# Designing a minibinder against an anti-sigma factor antagonist

An asparagine sits in a loop just past the end of a helix, its polar side chain set among leucines. It is the landmark of this site on an anti-sigma factor antagonist from Microbacteriaceae. All structures and outcomes here are model predictions, untested by experiment.

Target: MTITTETIEPDITILNVGDRLTASSAQELRAAVRRAVDAGSPRIVVELSEVRVMDSSGLGALVSALKIARQAGGDLRIASPSRQVAMALTLSNLDRLLVGFDCAAAAYRE

Starting binder, 82 residues: SNNLTPQERDEAAFMRSRAQGVGKYTRQFKATSSPARKRRLADLVKLVIDGHGAWLGDTDNEKAIALMRRHKRIHRRLKAQL

Predicted structure:
């Protein structure tokens, strides 16, 4: 349950989430977003390609992380969501707020 | 000033998203006689509410708190009909 961090531009940070995005990873995700914001990289991408399990607490963690990034003047976008993750966003009416991309490199293009 | 700050625009958009979701599923709940569909729709209202709770955090935004309380009351009323 470890989030790894990667910077691809001075102000863009990729957070790689492990196998589970649940209540137990929620605090780690928020802390990683705060660290990126404090380091001057408030444009966040959460890479979901390794996520096998996500529940409503994991969805909540993405929402609270989005708020942290936006309050800092940045944004939070997601990369590589599974079909189940994409459906959860649509059903919860969050798909326009938590925008998904095929890969992390595409999230802030243009 | 009449202009909203970026944070105020985000709060307003988020609250609209929550209200739209709860309203949509509540209308669908009232339109169906299927108990299974009613249960599913009540669960979807809960899903929308859970996302709202995560956004609130420790906010002192009274409008957002009041909307959350209203939505929780709606969910309780739907569950009571199952």
């Amino acid at each position: 349950m470890t989030i790894t961090t990667e910077t691809i531009e001075p102000d863009i940070t990729i957070l790689n989430v492990g196998d589970r995005l649940t209540a137990s990873s929620a605090q780690e995700l928020r802390a990683a977003v705060r660290r990126a914001v404090d380091a001057g990289s408030p444009r966040i991408v959460v890479e979901l390609s390794e996520v096998r399990v996500m529940d409503s607490s994991g969805l909540g963690a993405l929402v609270s992380a989005l708020k942290i990034a936006r309050q800092a003047g940045g944004d939070l976008r997601i990369a590589s969501p599974s079909r189940q993750v994409a459906m959860a966003l649509t059903l919860s009416n969050l798909d326009r707020l938590l925008v998904g991309f095929d890969c992390a490199a595409a999230a802030y293009r243009e | 000033s009449n202009n909203l700050t970026p944070q105020e625009r985000d709060e307003a958009a988020f609250m609209r998203s929550r209200a739209q979701g709860v309203g949509k599923y509540t209308r669908q709940f009232k339109a169906t006689s299927s108990p299974a569909r009613k249960r599913r729709l009540a669960d979807l209202v809960k899903l929308v509410i859970d996302g709202h709770g995560a956004w609130l955090g420790d906010t002192d935004n009274e409008k957002a708190i009041a909307l959350m309380r209203r939505h929780k009351r709606i969910h309780r009323r739907l569950k009571a009909q199952l």

That asparagine is the target's N93. Around it lie nonpolar V63, L66, L91, L94 and L97, with basic K67 and R70 to one side. The binder meets this surface with its first two helices. Substitutions always refer to the binder, and each candidate is built on and compared with the reference, the best design so far.

## D10Y+R18Y+Y25M+W55K

Predicted affinity for D10Y+R18Y+Y25M+W55K drops sharply, and no reliable pose emerges. In the reference, binder D10 pairs with target R70, R18 and Y25 hydrogen-bond to the backbone of target residues 91–93, and W55 covers V63, L66 and K67. All four change at once, and the new lysine may repel K67.

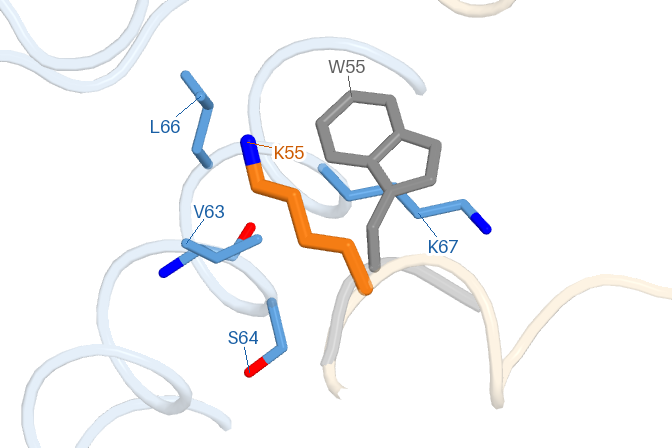
W55K overlaid on the reference pose near target V63, L66 and K67, with the old side chain gray, the new one orange and target residues blue. The close-ups each come from a single predicted structure, whose polar contacts are dashed; the text counts only contacts that most of the models share.

## Y25R+L56D

Y25R+L56D, modelled against the target, shows a large loss in affinity and no dependable pose. Binder Y25 bonds to the backbone of target L91, whereas L56 only grazes K67. Losing that bond could be responsible, as could a charge disturbing the binder's own packing.

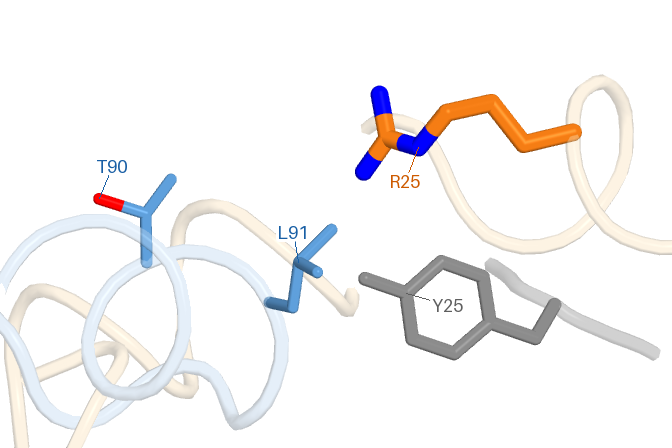
Y25R overlaid on the reference pose beside target T90 and L91.

## D10E+L47W+A54Y+W55Q

D10E+L47W+A54Y+W55Q is likely very detrimental to binding, and its placement is uncertain. Binder L47 rests on target L91 and S92, and A54 on G60 and V63. Large rings may not fit there, while glutamine gives up the aromatic surface of W55.

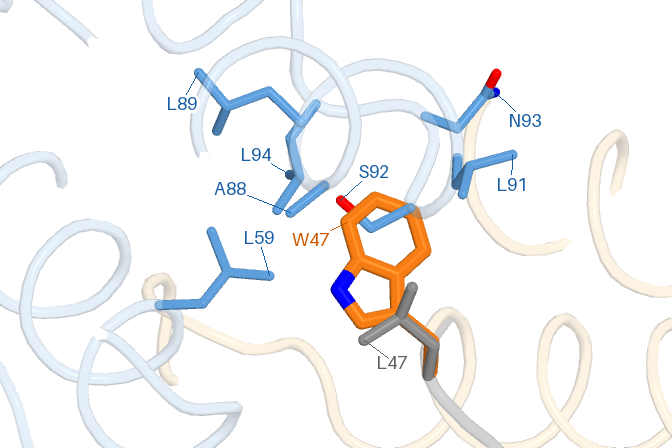
L47W overlaid on the reference pose near target L59, L91 and S92.

## Q20H+G21E+L44V+L47Q

The bottom line on Q20H+G21E+L44V+L47Q is much poorer predicted binding, without a settled pose. Binder positions 20 and 21 only skim target N93, but both leucines lie against L91. Shortening one and making the other polar plausibly weakens that nonpolar contact.

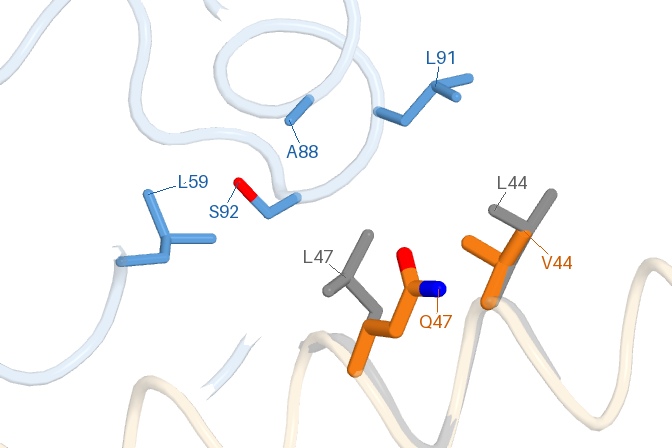
L47Q and L44V overlaid on the reference pose near target L91 and S92.

## K24R+L56I

K24R+L56I is predicted to bind about as well as the reference, which stays. Binder R24 reaches target N93 with a hydrogen bond, I56 remains peripheral, and A54 adds a backbone bond to S64. Exposed hydrogen bonds often gain little because water offers alternatives.

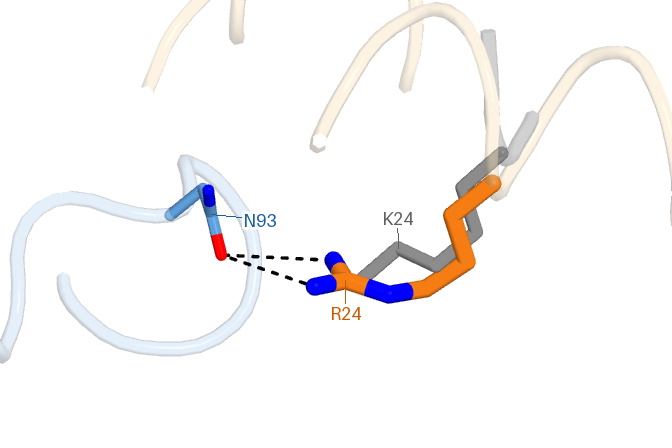
K24R beside target N93.

## Q7N+L44I+L47T+V48K

Predicted affinity for Q7N+L44I+L47T+V48K falls steeply, with no trustworthy pose. Binder Q7 is marginal, but L44, L47 and V48 together cover target L91 and S92. Threonine shrinks this cover, and lysine may bury an unpaired charge.

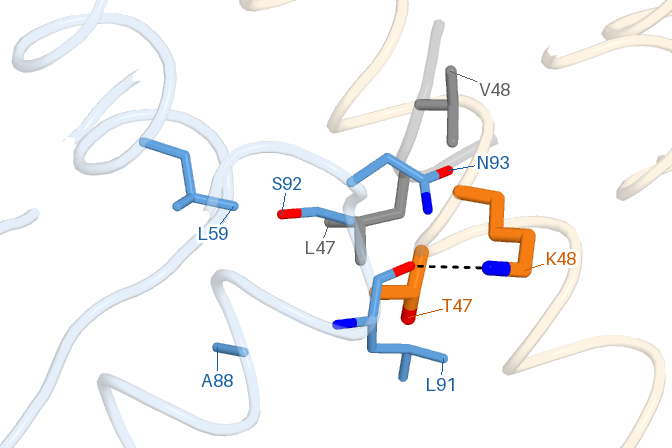
L47T and V48K near target L91, S92 and N93.

## D10S+W55F

D10S+W55F shows a large computed gain in affinity and becomes the reference. Binder S10 hydrogen-bonds to target R70, replacing the salt bridge. F55 keeps V63 and K67 but leaves L66, which binder F14 picks up. Binder H52 settles against N93 and L94 as R18 lets go of that loop. The smaller ring may permit closer seating, though neither substitution is tested alone.

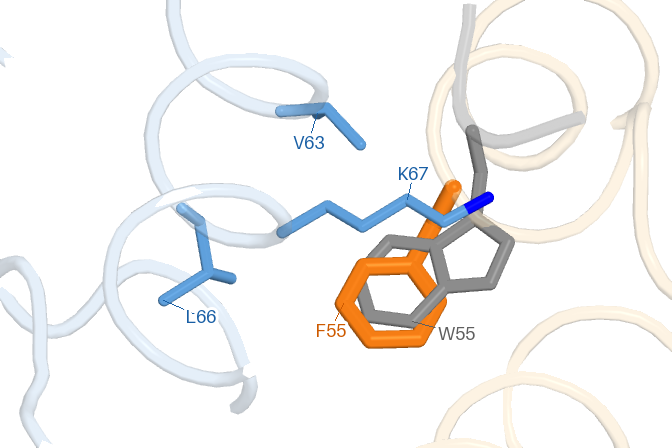
W55F beside target V63, L66 and K67.

## F14Y+K24H

F14Y+K24H is likely to harm binding severely, and no convincing pose is found. Binder F14 lies among target V63, L66, L94 and L97, where an added hydroxyl might lack a partner. K24 hardly reaches N93, making it the less obvious suspect.

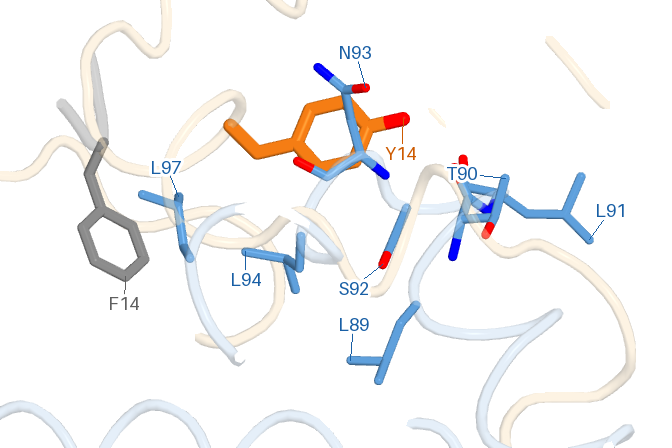
F14Y overlaid on the reference pose near target N93, L94 and L97.

## L44F+A54K

L44F+A54K comes out with far poorer predicted binding and an unresolved pose. Binder L44 meets target L91, and A54 sits against G60 and V63. Glycine lets a partner helix approach closely, probably leaving little room for lysine.

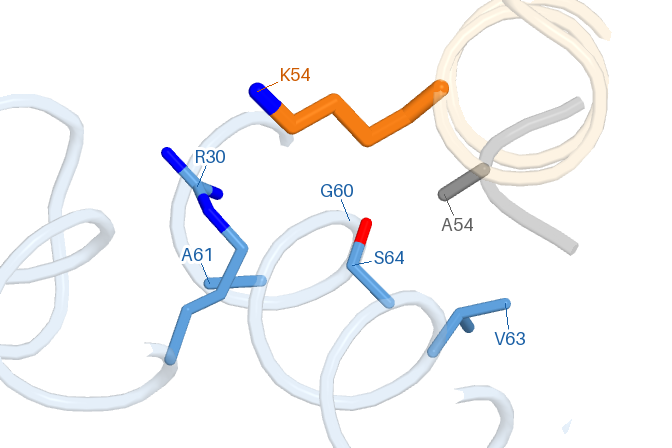
A54K near target G60, V63 and S64.

## F14W+G51N

F14W+G51N is predicted to bind far worse than the reference. Binder W14 loses target L66, while N51 gains a hydrogen bond to the G60 backbone. Binder R18 returns to the N93 loop and H52 leaves it. The added bulk may undo the seating seen with D10S+W55F.

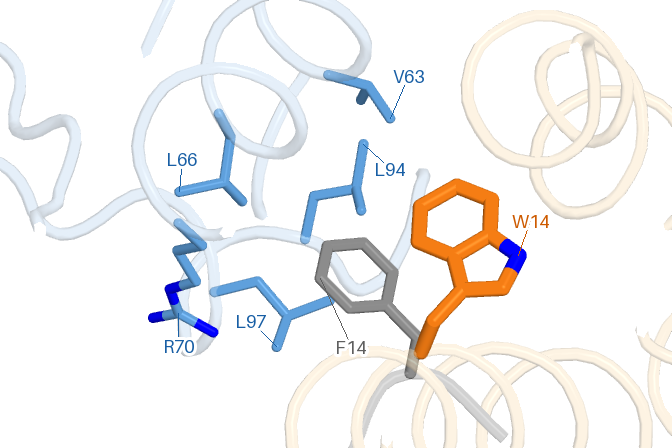
F14W among target V63, L66, L94 and L97.

## F14L+R40Q

Predicted affinity for F14L+R40Q goes down markedly. Binder L14 retains only target L97, and Q40 loses a faint touch on L91. Binder A54 also slips off V63, and a new bond from D50 to target S56 apparently cannot offset the lost nonpolar packing.

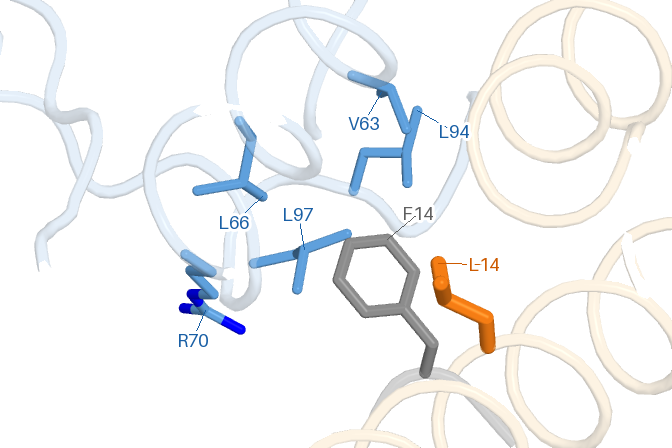
F14L near target V63, L66, L94 and L97.

## A13W+F14Y+A54V+F55W

A13W+F14Y+A54V+F55W shows a large modelled loss in affinity, with no firm pose. Every side chain grows: binder position 13 near target L97, and 14, 54 and 55 around V63. Crowding is a reasonable guess, although W55 was accommodated in the starting design.

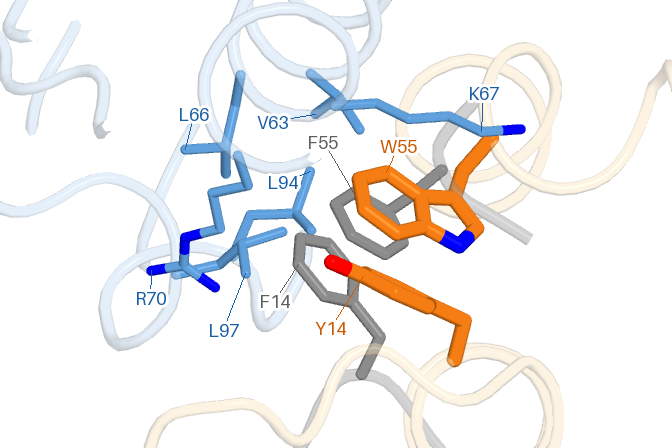
F14Y and F55W near target V63, L66, K67 and L97.

## Q7L+F14A+G21Y+F55M

Q7L+F14A+G21Y+F55M is expected to be strongly detrimental to binding, and its pose is unclear. Both binder rings over target V63 disappear, probably leaving that patch poorly covered. Tyrosine also adds bulk near N93, while position 7 had only brushed Q71.

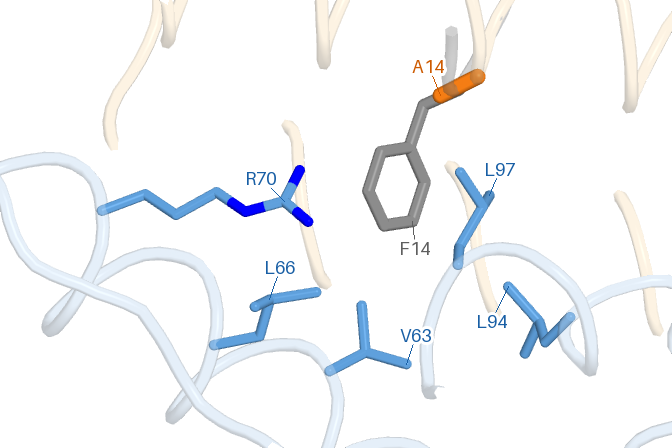
F14A overlaid on the reference pose near target V63, L66, L94 and L97.

## S17R+Q20L+H52F+A54E

The predicted result for S17R+Q20L+H52F+A54E is much poorer binding, with no credible pose. Binder S17 makes two hydrogen bonds with target N93, and H52 lies against N93 and L94. Arginine may disrupt the former, and glutamate brings size and charge up against G60.

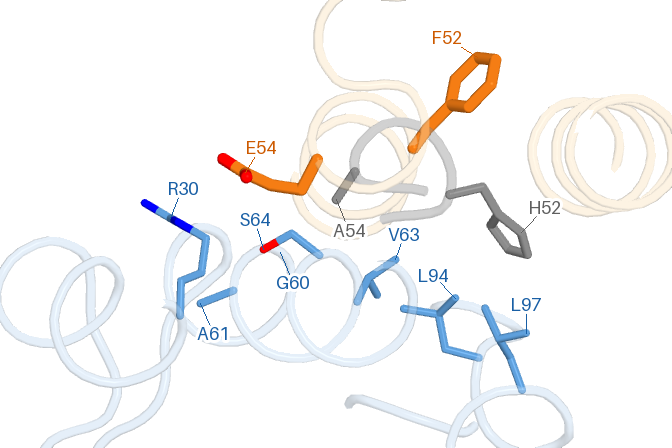
A54E and H52F near target G60, V63, L94 and L97.

## Q7M+F14V+R40Y+G51V

Q7M+F14V+R40Y+G51V is predicted to bind better than the reference and replaces it. Binder M7 lies along target R70 and Q71, and V51 adds nonpolar contact with L59 and L94. Binder F55 reaches L66, L47 trades L91 for S56, and Y40 stays marginal. V14 keeps only L97, just as L14 did, so the gain may come from new packing at 7 and 51 compensating for the lost ring.

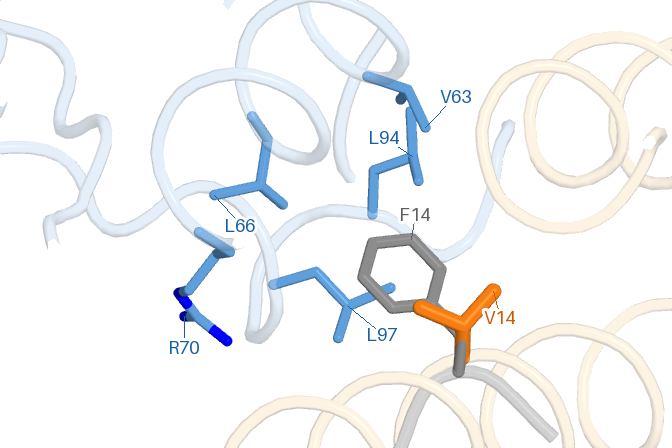
F14V near target V63, L66, L94 and L97.

## M7D+V51H+A54S+F55I

Predicted affinity for M7D+V51H+A54S+F55I declines sharply, and the pose becomes unreliable. Three binder positions turn polar, including V51 against target L59 and L94, and the ring over V63, L66 and K67 goes. Any attraction between aspartate and R70 seems insufficient.

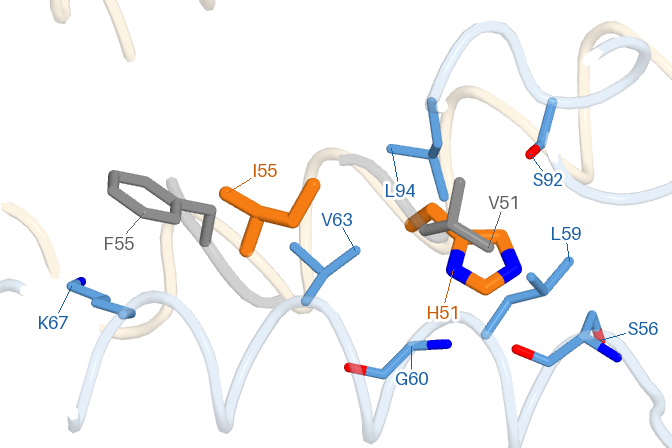
V51H and F55I overlaid on the reference pose near target L59, V63, K67 and L94.

## V14S+H52N

V14S+H52N shows a large computed loss in affinity and no well-defined pose. Binder V14 contacts target L97, and H52 contacts N93 and L94. Smaller, polar replacements probably cover these leucines less well.

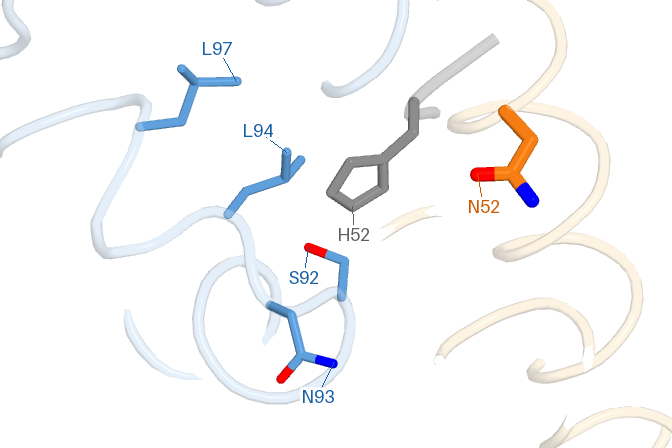
H52N beside target N93, L94 and L97.

## The resulting design

The best design carries D10S+W55F and Q7M+F14V+R40Y+G51V. Its modelled interface is confident, and it is predicted to bind far better than the start.

Final sequence: SNNLTPMERSEAAVMRSRAQGVGKYTRQFKATSSPARKRYLADLVKLVIDVHGAFLGDTDNEKAIALMRRHKRIHRRLKAQL

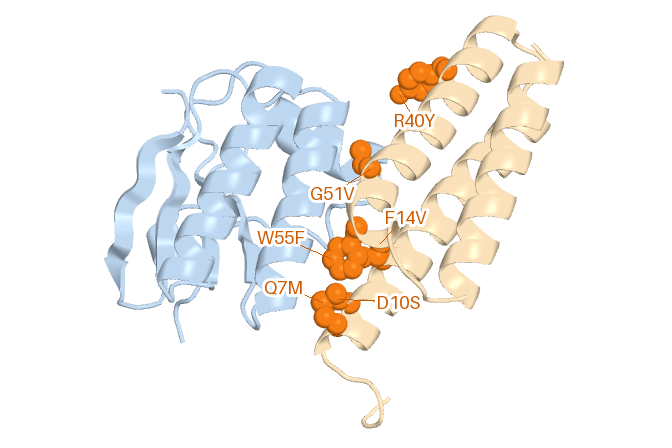
The final complex, with the target pale blue, the binder pale orange and side chains differing from the start as orange spheres.

## What this target wants

The predictions favor a nonpolar center supplied by the binder's second helix: phenylalanine at 55 over target V63, L66 and K67, valine at 51 against L59 and L94, and small alanine at 54 facing G60. Binder L47 and V48 cover target S92. Position 14 appears to need a nonpolar side chain near L97, with valine succeeding alongside substitutions at 7, 40 and 51.

Around that center, the favored design has binder S17 and H52 at target N93, and Y25 bonded to the L91 backbone. On the basic side, binder M7 and S10 meet R70, and D58 forms a salt bridge with K67.

The predictions argue against enlarging 54, removing the ring at 55, or making 14, 47, 48 or 51 polar, and an extra hydrogen bond is no guarantee of improvement. Because every candidate combines substitutions, these preferences remain inferences about individual positions.